Nanobody variants against a bacterial HAD-superfamily hydrolase

The site on this bacterial HAD-superfamily hydrolase (subfamily IA, variant 1) posed a problem of mixed chemistry. Its two stretches of helix and loop interspersed aliphatic side chains with charged and polar ones, so a binder had to cover nonpolar surface without stranding groups that need water or a hydrogen-bond partner. All structures, and every gain, loss or lack of change described here, were computed rather than measured.

Target sequence: MAKAVLFDLDGTLLDRDTSIKQFVAAQYDRLITHLNHISKANYISRFIELDCHGHVWKDKVYRELVAEFEIREVSWQALLQDYETQFQGHCVPFPFLVEMLTRLKQQGYSLGIVSNGLGTFQTRAIEGLGIQDYFEVILISEIEQVRKPQAEIFHRAAKRLGVIAKNSVFIGDHPEADIMGAKNVEMKAIWKRSLHWQEAKGADAIIDELDEIPSILQQFESSC

Starting nanobody: EVQLVESGGGLVKPGGSLRLSCAASGFTFSNYDMAWFRQAPGKEREFVSAISSGGKIAYADSVKGRFTISRDNAKNSLYLQMNSLRAEDTAVYYCAAFLFSRYLIGLPYWGQGTLVTVSS

Computed backbone of the complex, before any changes:
Amino acid sequence: MAKAVLFDLDGTLLDRDTSIKQFVAAQYDRLITHLNHISKANYISRFIELDCHGHVWKDKVYRELVAEFEIREVSWQALLQDYETQFQGHCVPFPFLVEMLTRLKQQGYSLGIVSNGLGTFQTRAIEGLGIQDYFEVILISEIEQVRKPQAEIFHRAAKRLGVIAKNSVFIGDHPEADIMGAKNVEMKAIWKRSLHWQEAKGADAIIDELDEIPSILQQFESSC
Amino acid sequence: EVQLVESGGGLVKPGGSLRLSCAASGFTFSNYDMAWFRQAPGKEREFVSAISSGGKIAYADSVKGRFTISRDNAKNSLYLQMNSLRAEDTAVYYCAAFLFSRYLIGLPYWGQGTLVTVSS
């Protein structure tokens, strides 16, 4: 039976869309005397569009914002540094995050995170959520030099938790990186539904809320 | 040691006035942008007003025309005159200091906050 549960970070534990909106709004407010020629609504909406749900590097986003809005009093490098250091204070969890993690630890599961992203930034986001102590392993693709959906990162995570992949469950929102990646190494996969994707073929279960996870794990155990 | 200490909060009736002060120490006050933020229970901290080191002023739409920000560099002090207070102005008000340059946005300093309650 599954002894380990592995989680994606962005879009699974961290409500990244809400967190980005909160950060950008706060950045605008702190800099308003230098950004006052731009409406707050336009600054936020354009950042979100350029960010493309995290698929665009933030140096490119800020270069384009500075050029497009003719921001002259702060550089794109200063805005980027502010993002890298201040986003941590704006990390919004999905509902029931801590309740769910607490229940899984009480039920004896070993927990891990497997995230595609930049090492320092993703570490700060986990710290911003205050959840680092729930996890026995945290793998970030930049640090590991491999990324989801490559099989190696899933096997490495399971090995560090002291289990094999087929005794593990992976929970994520990305149909290819998370769900297909986990299924390719014989993990069970739970898809957390996302507005950005129509389906995740091969998922063993689908959730909308994190508090659905404990009962689904029990169902997996009963089916064996 | 950087300190920002707010004062002047209290209980006031709707339509009333309060004047908040923020005493700053531990940094060169005249080089910093200064701001007021507020946080009502269960809500996110929101921007109220800012005054840059160069004297540029901004207000949130919700307070424009009712609140006046000022600074006194000789006294290392930031002020917020709040007039025509409403129930929705009830919050903890925070003083903040920011160092900005073209190439660096410094870490913000925050005060402990002062409570303003607008209640009949």

Numbering ran sequentially along each chain rather than by an antibody scheme, and residues not marked as the target's belong to the nanobody. Each mutant was built on and compared with the best design so far, termed the parent sequence.

1. Introducing R102L in CDR3 gave an improvement in predicted binding. The starting nanobody could not be placed reliably on the target, whereas in the mutant L102 lay against target V74 and S75, and its backbone hydrogen-bonded to that serine, including a main-chain pairing. Leucine probably suited the valine's nonpolar surface better than a long, charged arginine. The mutation was carried forward.

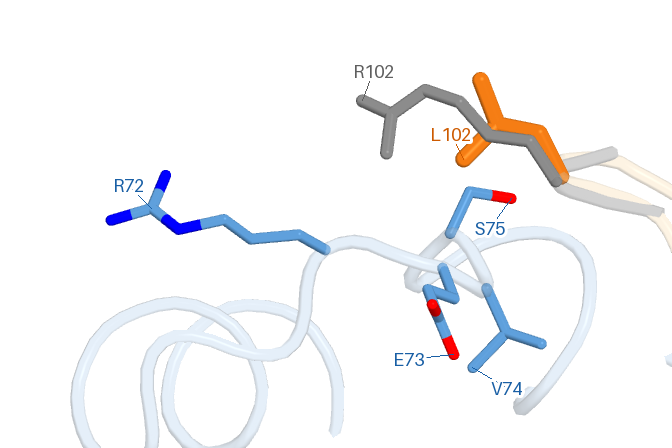
R102L beside target R72, E73, V74 and S75, with the old side chain gray, the new one orange and target residues blue. Throughout, dashed lines are the polar contacts of just the one model drawn; some don't hold up in repeat predictions, and the text doesn't count them.

2. The modelled interface after S101T in CDR3 was plausibly as stable as before. Serine and threonine both only grazed target E73 and V74, so the added methyl group apparently had little to engage. The parent sequence was retained.

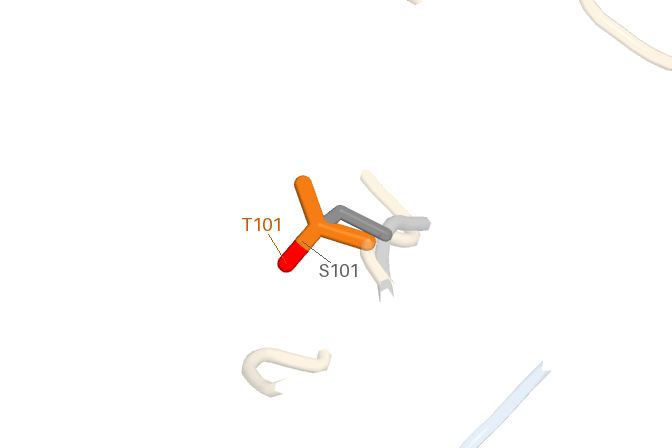
S101T, with no target residue near enough to be drawn.

3. According to the prediction, the L102I mutant bound the target worse than the parent sequence. Isoleucine kept leucine's packing and backbone hydrogen bonds at target V74 and S75, but neighboring Y103 lost its packing against target S75. Branching nearer the backbone may have shifted the loop in this sequence context. Leucine stayed.

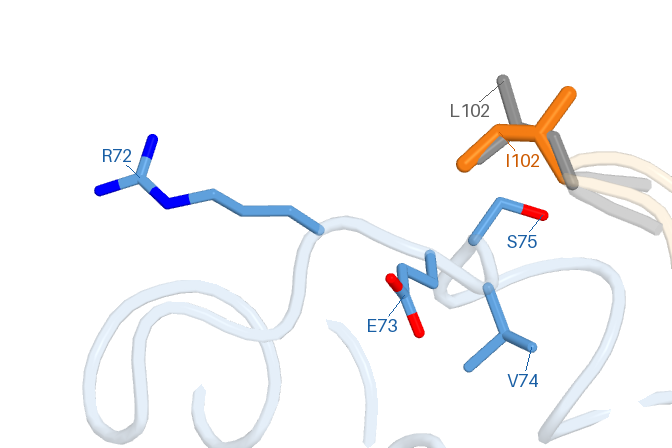
L102I with target R72, E73, V74 and S75.

4. Introducing S101L produced a large decline in predicted binding. Serine had only skimmed target E73 and V74, and with leucine no dependable binding geometry emerged. Since threonine had been tolerated, the position may have needed a small or hydroxyl-bearing side chain. The mutation was dropped.

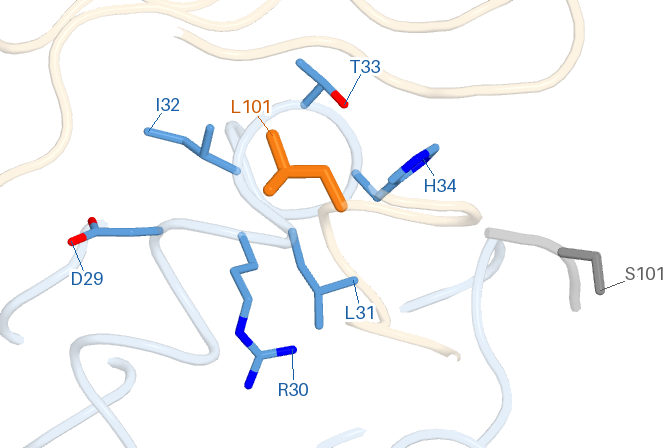
S101L laid onto the parent's pose, with target residues D29 through H34.

5. After A58V+S101T+L107P, the modelled interface was plausibly more stable. In CDR2, A58 had contacted only target I32, while valine also reached target T33 and N36. Position 101 remained marginal, and in CDR3 proline gave up leucine's glancing contact with target Q86. Elsewhere, D33 gained a hydrogen bond to target T33, and K56 exchanged a salt bridge with target E73 for hydrogen bonds to target N36 and the target T33 backbone. Y103 ceased packing against target S75. No single mutation could be credited, and all three entered the parent sequence.

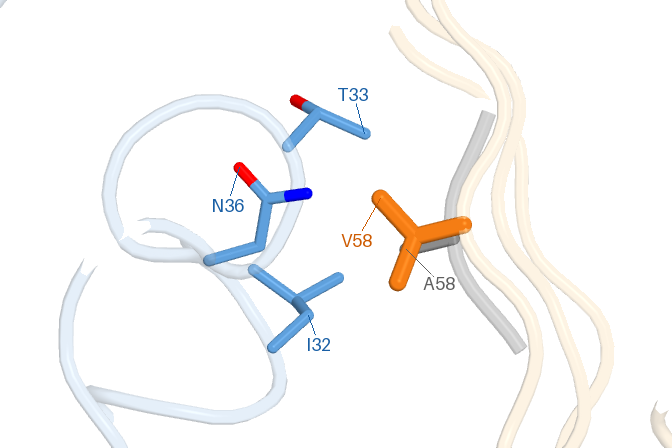
A58V with target I32, T33 and N36.

6. The S52I mutant, altered in CDR2, was predicted to bind far worse than the parent sequence. Both side chains rested against target T33, so the contacts did not explain the loss, although a bulky, branched residue may have fitted poorly in serine's space. Serine was kept.

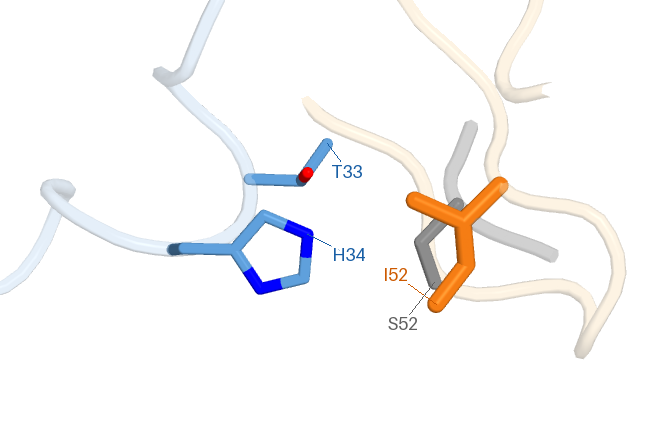
S52I with target T33 and H34.

7. Introducing Y103H in CDR3 brought no appreciable shift in predicted binding. Either ring made only slight contact with target S75 and A78, which suggested that little depended on the choice between them. Tyrosine remained.

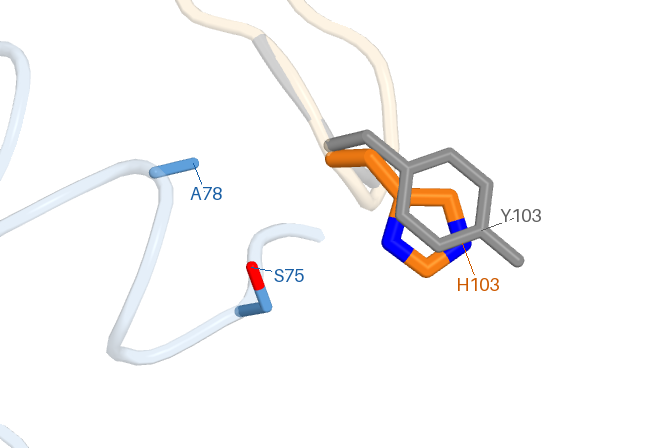
Y103H with target S75 and A78.

8. The computed interface after F100I in CDR3 was plausibly more stable. Phenylalanine had packed against target R30, L31 and H34, and isoleucine kept only the latter two. The gain thus came without new contacts, perhaps because a smaller aliphatic side chain fitted more comfortably beside target L31. F100I was carried forward.

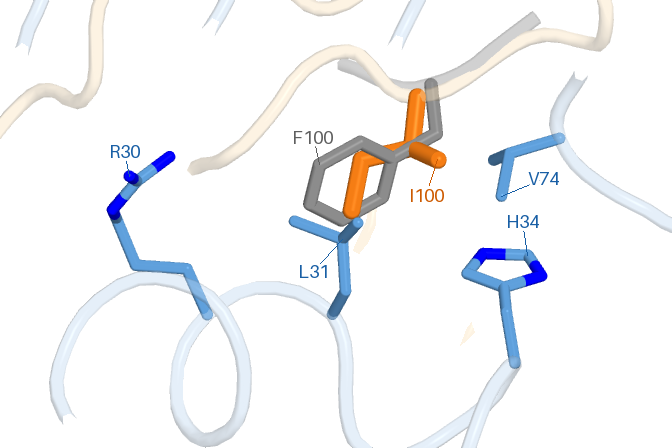
F100I with target R30, L31, H34 and V74.

9. According to the prediction, the CDR1 mutant D33Q bound much like the parent sequence. Aspartate had hydrogen-bonded to target T33 and H34. Glutamine kept a bond to target T33 and packed against it, but bonded to the target R30 backbone instead of the histidine. L102 also gained packing with target E73, and I105 with target V74. These changes yielded no evident net benefit, and aspartate stayed.

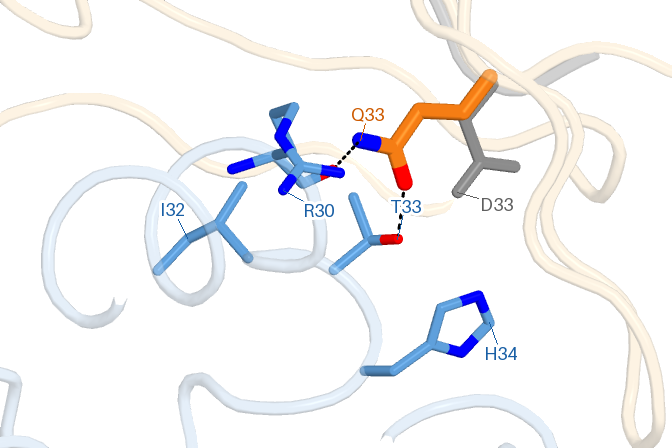
D33Q with target R30, I32, T33 and H34.

10. Introducing T101R+L102F+I105S in CDR3 led to a steep fall in predicted binding. R101 brushed target A78 instead of target E73 and V74. F102 preserved leucine's contacts and added target E73, while I100 gained packing with target V74. I105 had lain against target L31, A78, L79 and D82, whereas serine made hydrogen bonds from its backbone to target Q81 and to the backbone of target D82. Losing that nonpolar cover was a plausible cause, but the three mutations were not separated. None was kept.

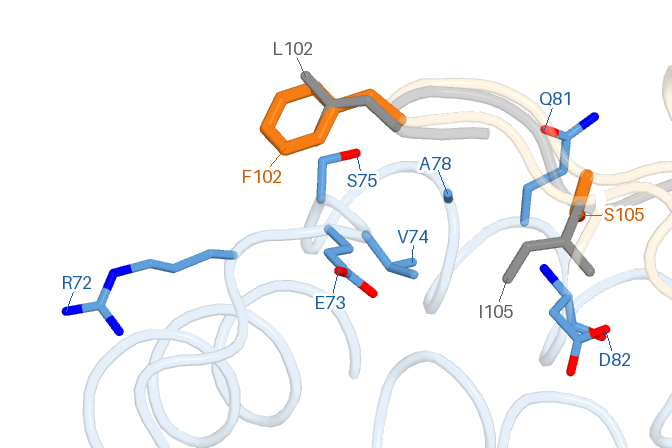
L102F+I105S with target R72, E73, V74, S75, A78, Q81 and D82.

11. After the reversion V58A, the modelled interface was plausibly about as stable as before. Alanine retained target I32 but lost target T33 and N36, and K56 recovered its salt bridge with target E73. The two effects may have offset each other. Valine appeared dispensable in this context but remained in the parent sequence.

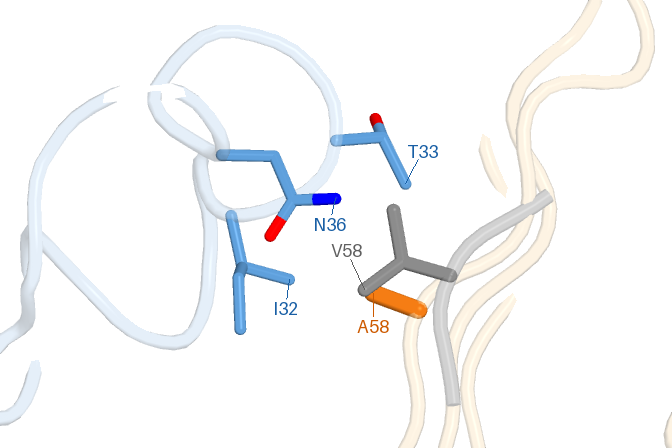
V58A with target I32, T33 and N36.

12. The I105V mutant was predicted to bind about as well as the parent sequence. Valine lost target L79 but still covered target L31, A78 and D82, and its backbone hydrogen-bonded to target Q81. A slightly shorter aliphatic side chain seemed sufficient for this patch. Isoleucine was retained.

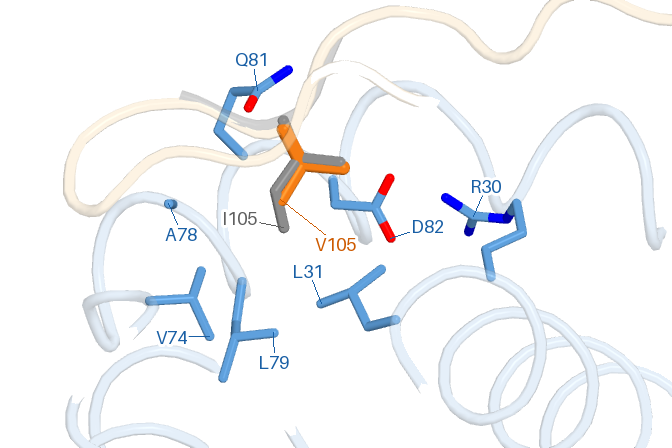
I105V with target R30, L31, V74, A78, L79, Q81 and D82.

13. Introducing K56L in CDR2 left predicted binding essentially unchanged. Leucine maintained packing against target T33 but lost lysine's hydrogen bonds to that residue's backbone and to target N36. Those bonds may have offered little advantage over bonds to water. Lysine stayed.

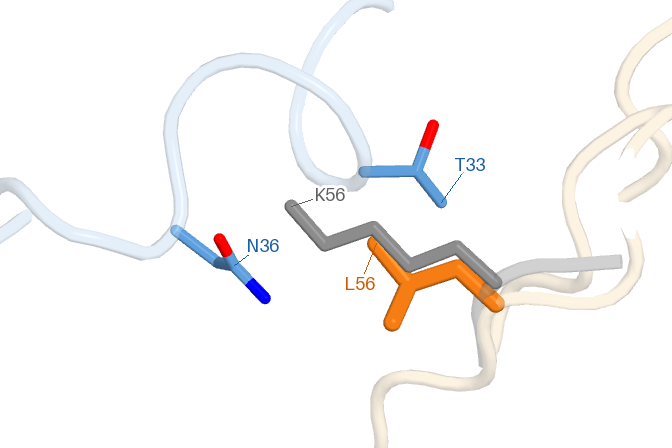
K56L with target T33 and N36.

14. The computed interface after L102I, now made in the updated parent sequence, was plausibly as stable as before. Isoleucine kept the backbone hydrogen bonds with target S75, while its packing moved from target V74 and S75 to target E73 and V74. The penalty in mutant 3 therefore seemed to depend on the surrounding sequence. Leucine was retained.

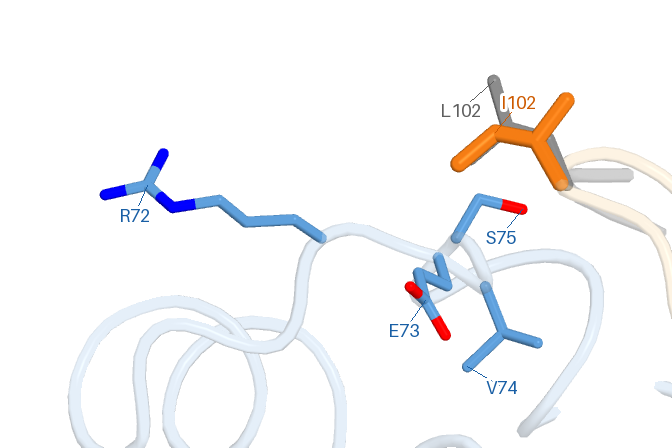
L102I with target R72, E73, V74 and S75.

The best design overall was mutant 8, which carried A58V+F100I+S101T+R102L+L107P. It had a confidently modelled interface and was predicted to bind far better than the starting nanobody.

Final sequence: EVQLVESGGGLVKPGGSLRLSCAASGFTFSNYDMAWFRQAPGKEREFVSAISSGGKIVYADSVKGRFTISRDNAKNSLYLQMNSLRAEDTAVYYCAAFLITLYLIGPPYWGQGTLVTVSS

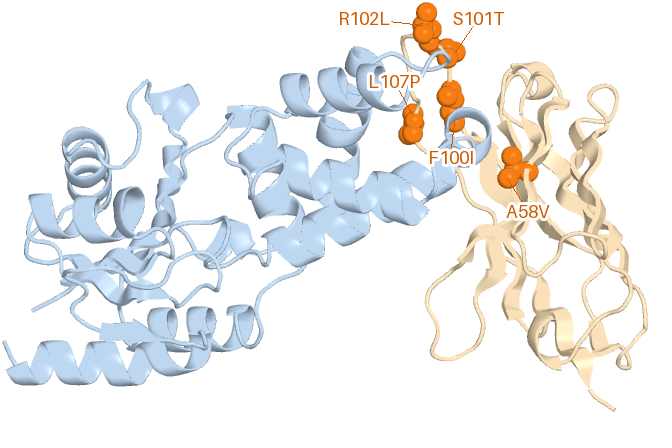
The whole final complex, with the target pale blue, the nanobody pale orange and side chains differing from the start as orange spheres.

For this target, the predictions favored an aliphatic CDR3 face: isoleucine at 100 against target L31 and H34, leucine at 102 against target V74 with its backbone paired to target S75, and isoleucine or valine at 105 over target L31, A78 and D82. Around target T33, they favored serine at 52 and accepted aspartate or glutamine at 33, lysine or leucine at 56, and valine or alanine at 58. Tyrosine and histidine served alike at 103. Framework F37 and F47 against target D29, and F98 and P108 against target R30, completed the interface but were never varied. The predictions disfavored arginine at 102, bulky replacements such as isoleucine at 52 or leucine at 101, and the combination T101R+L102F+I105S.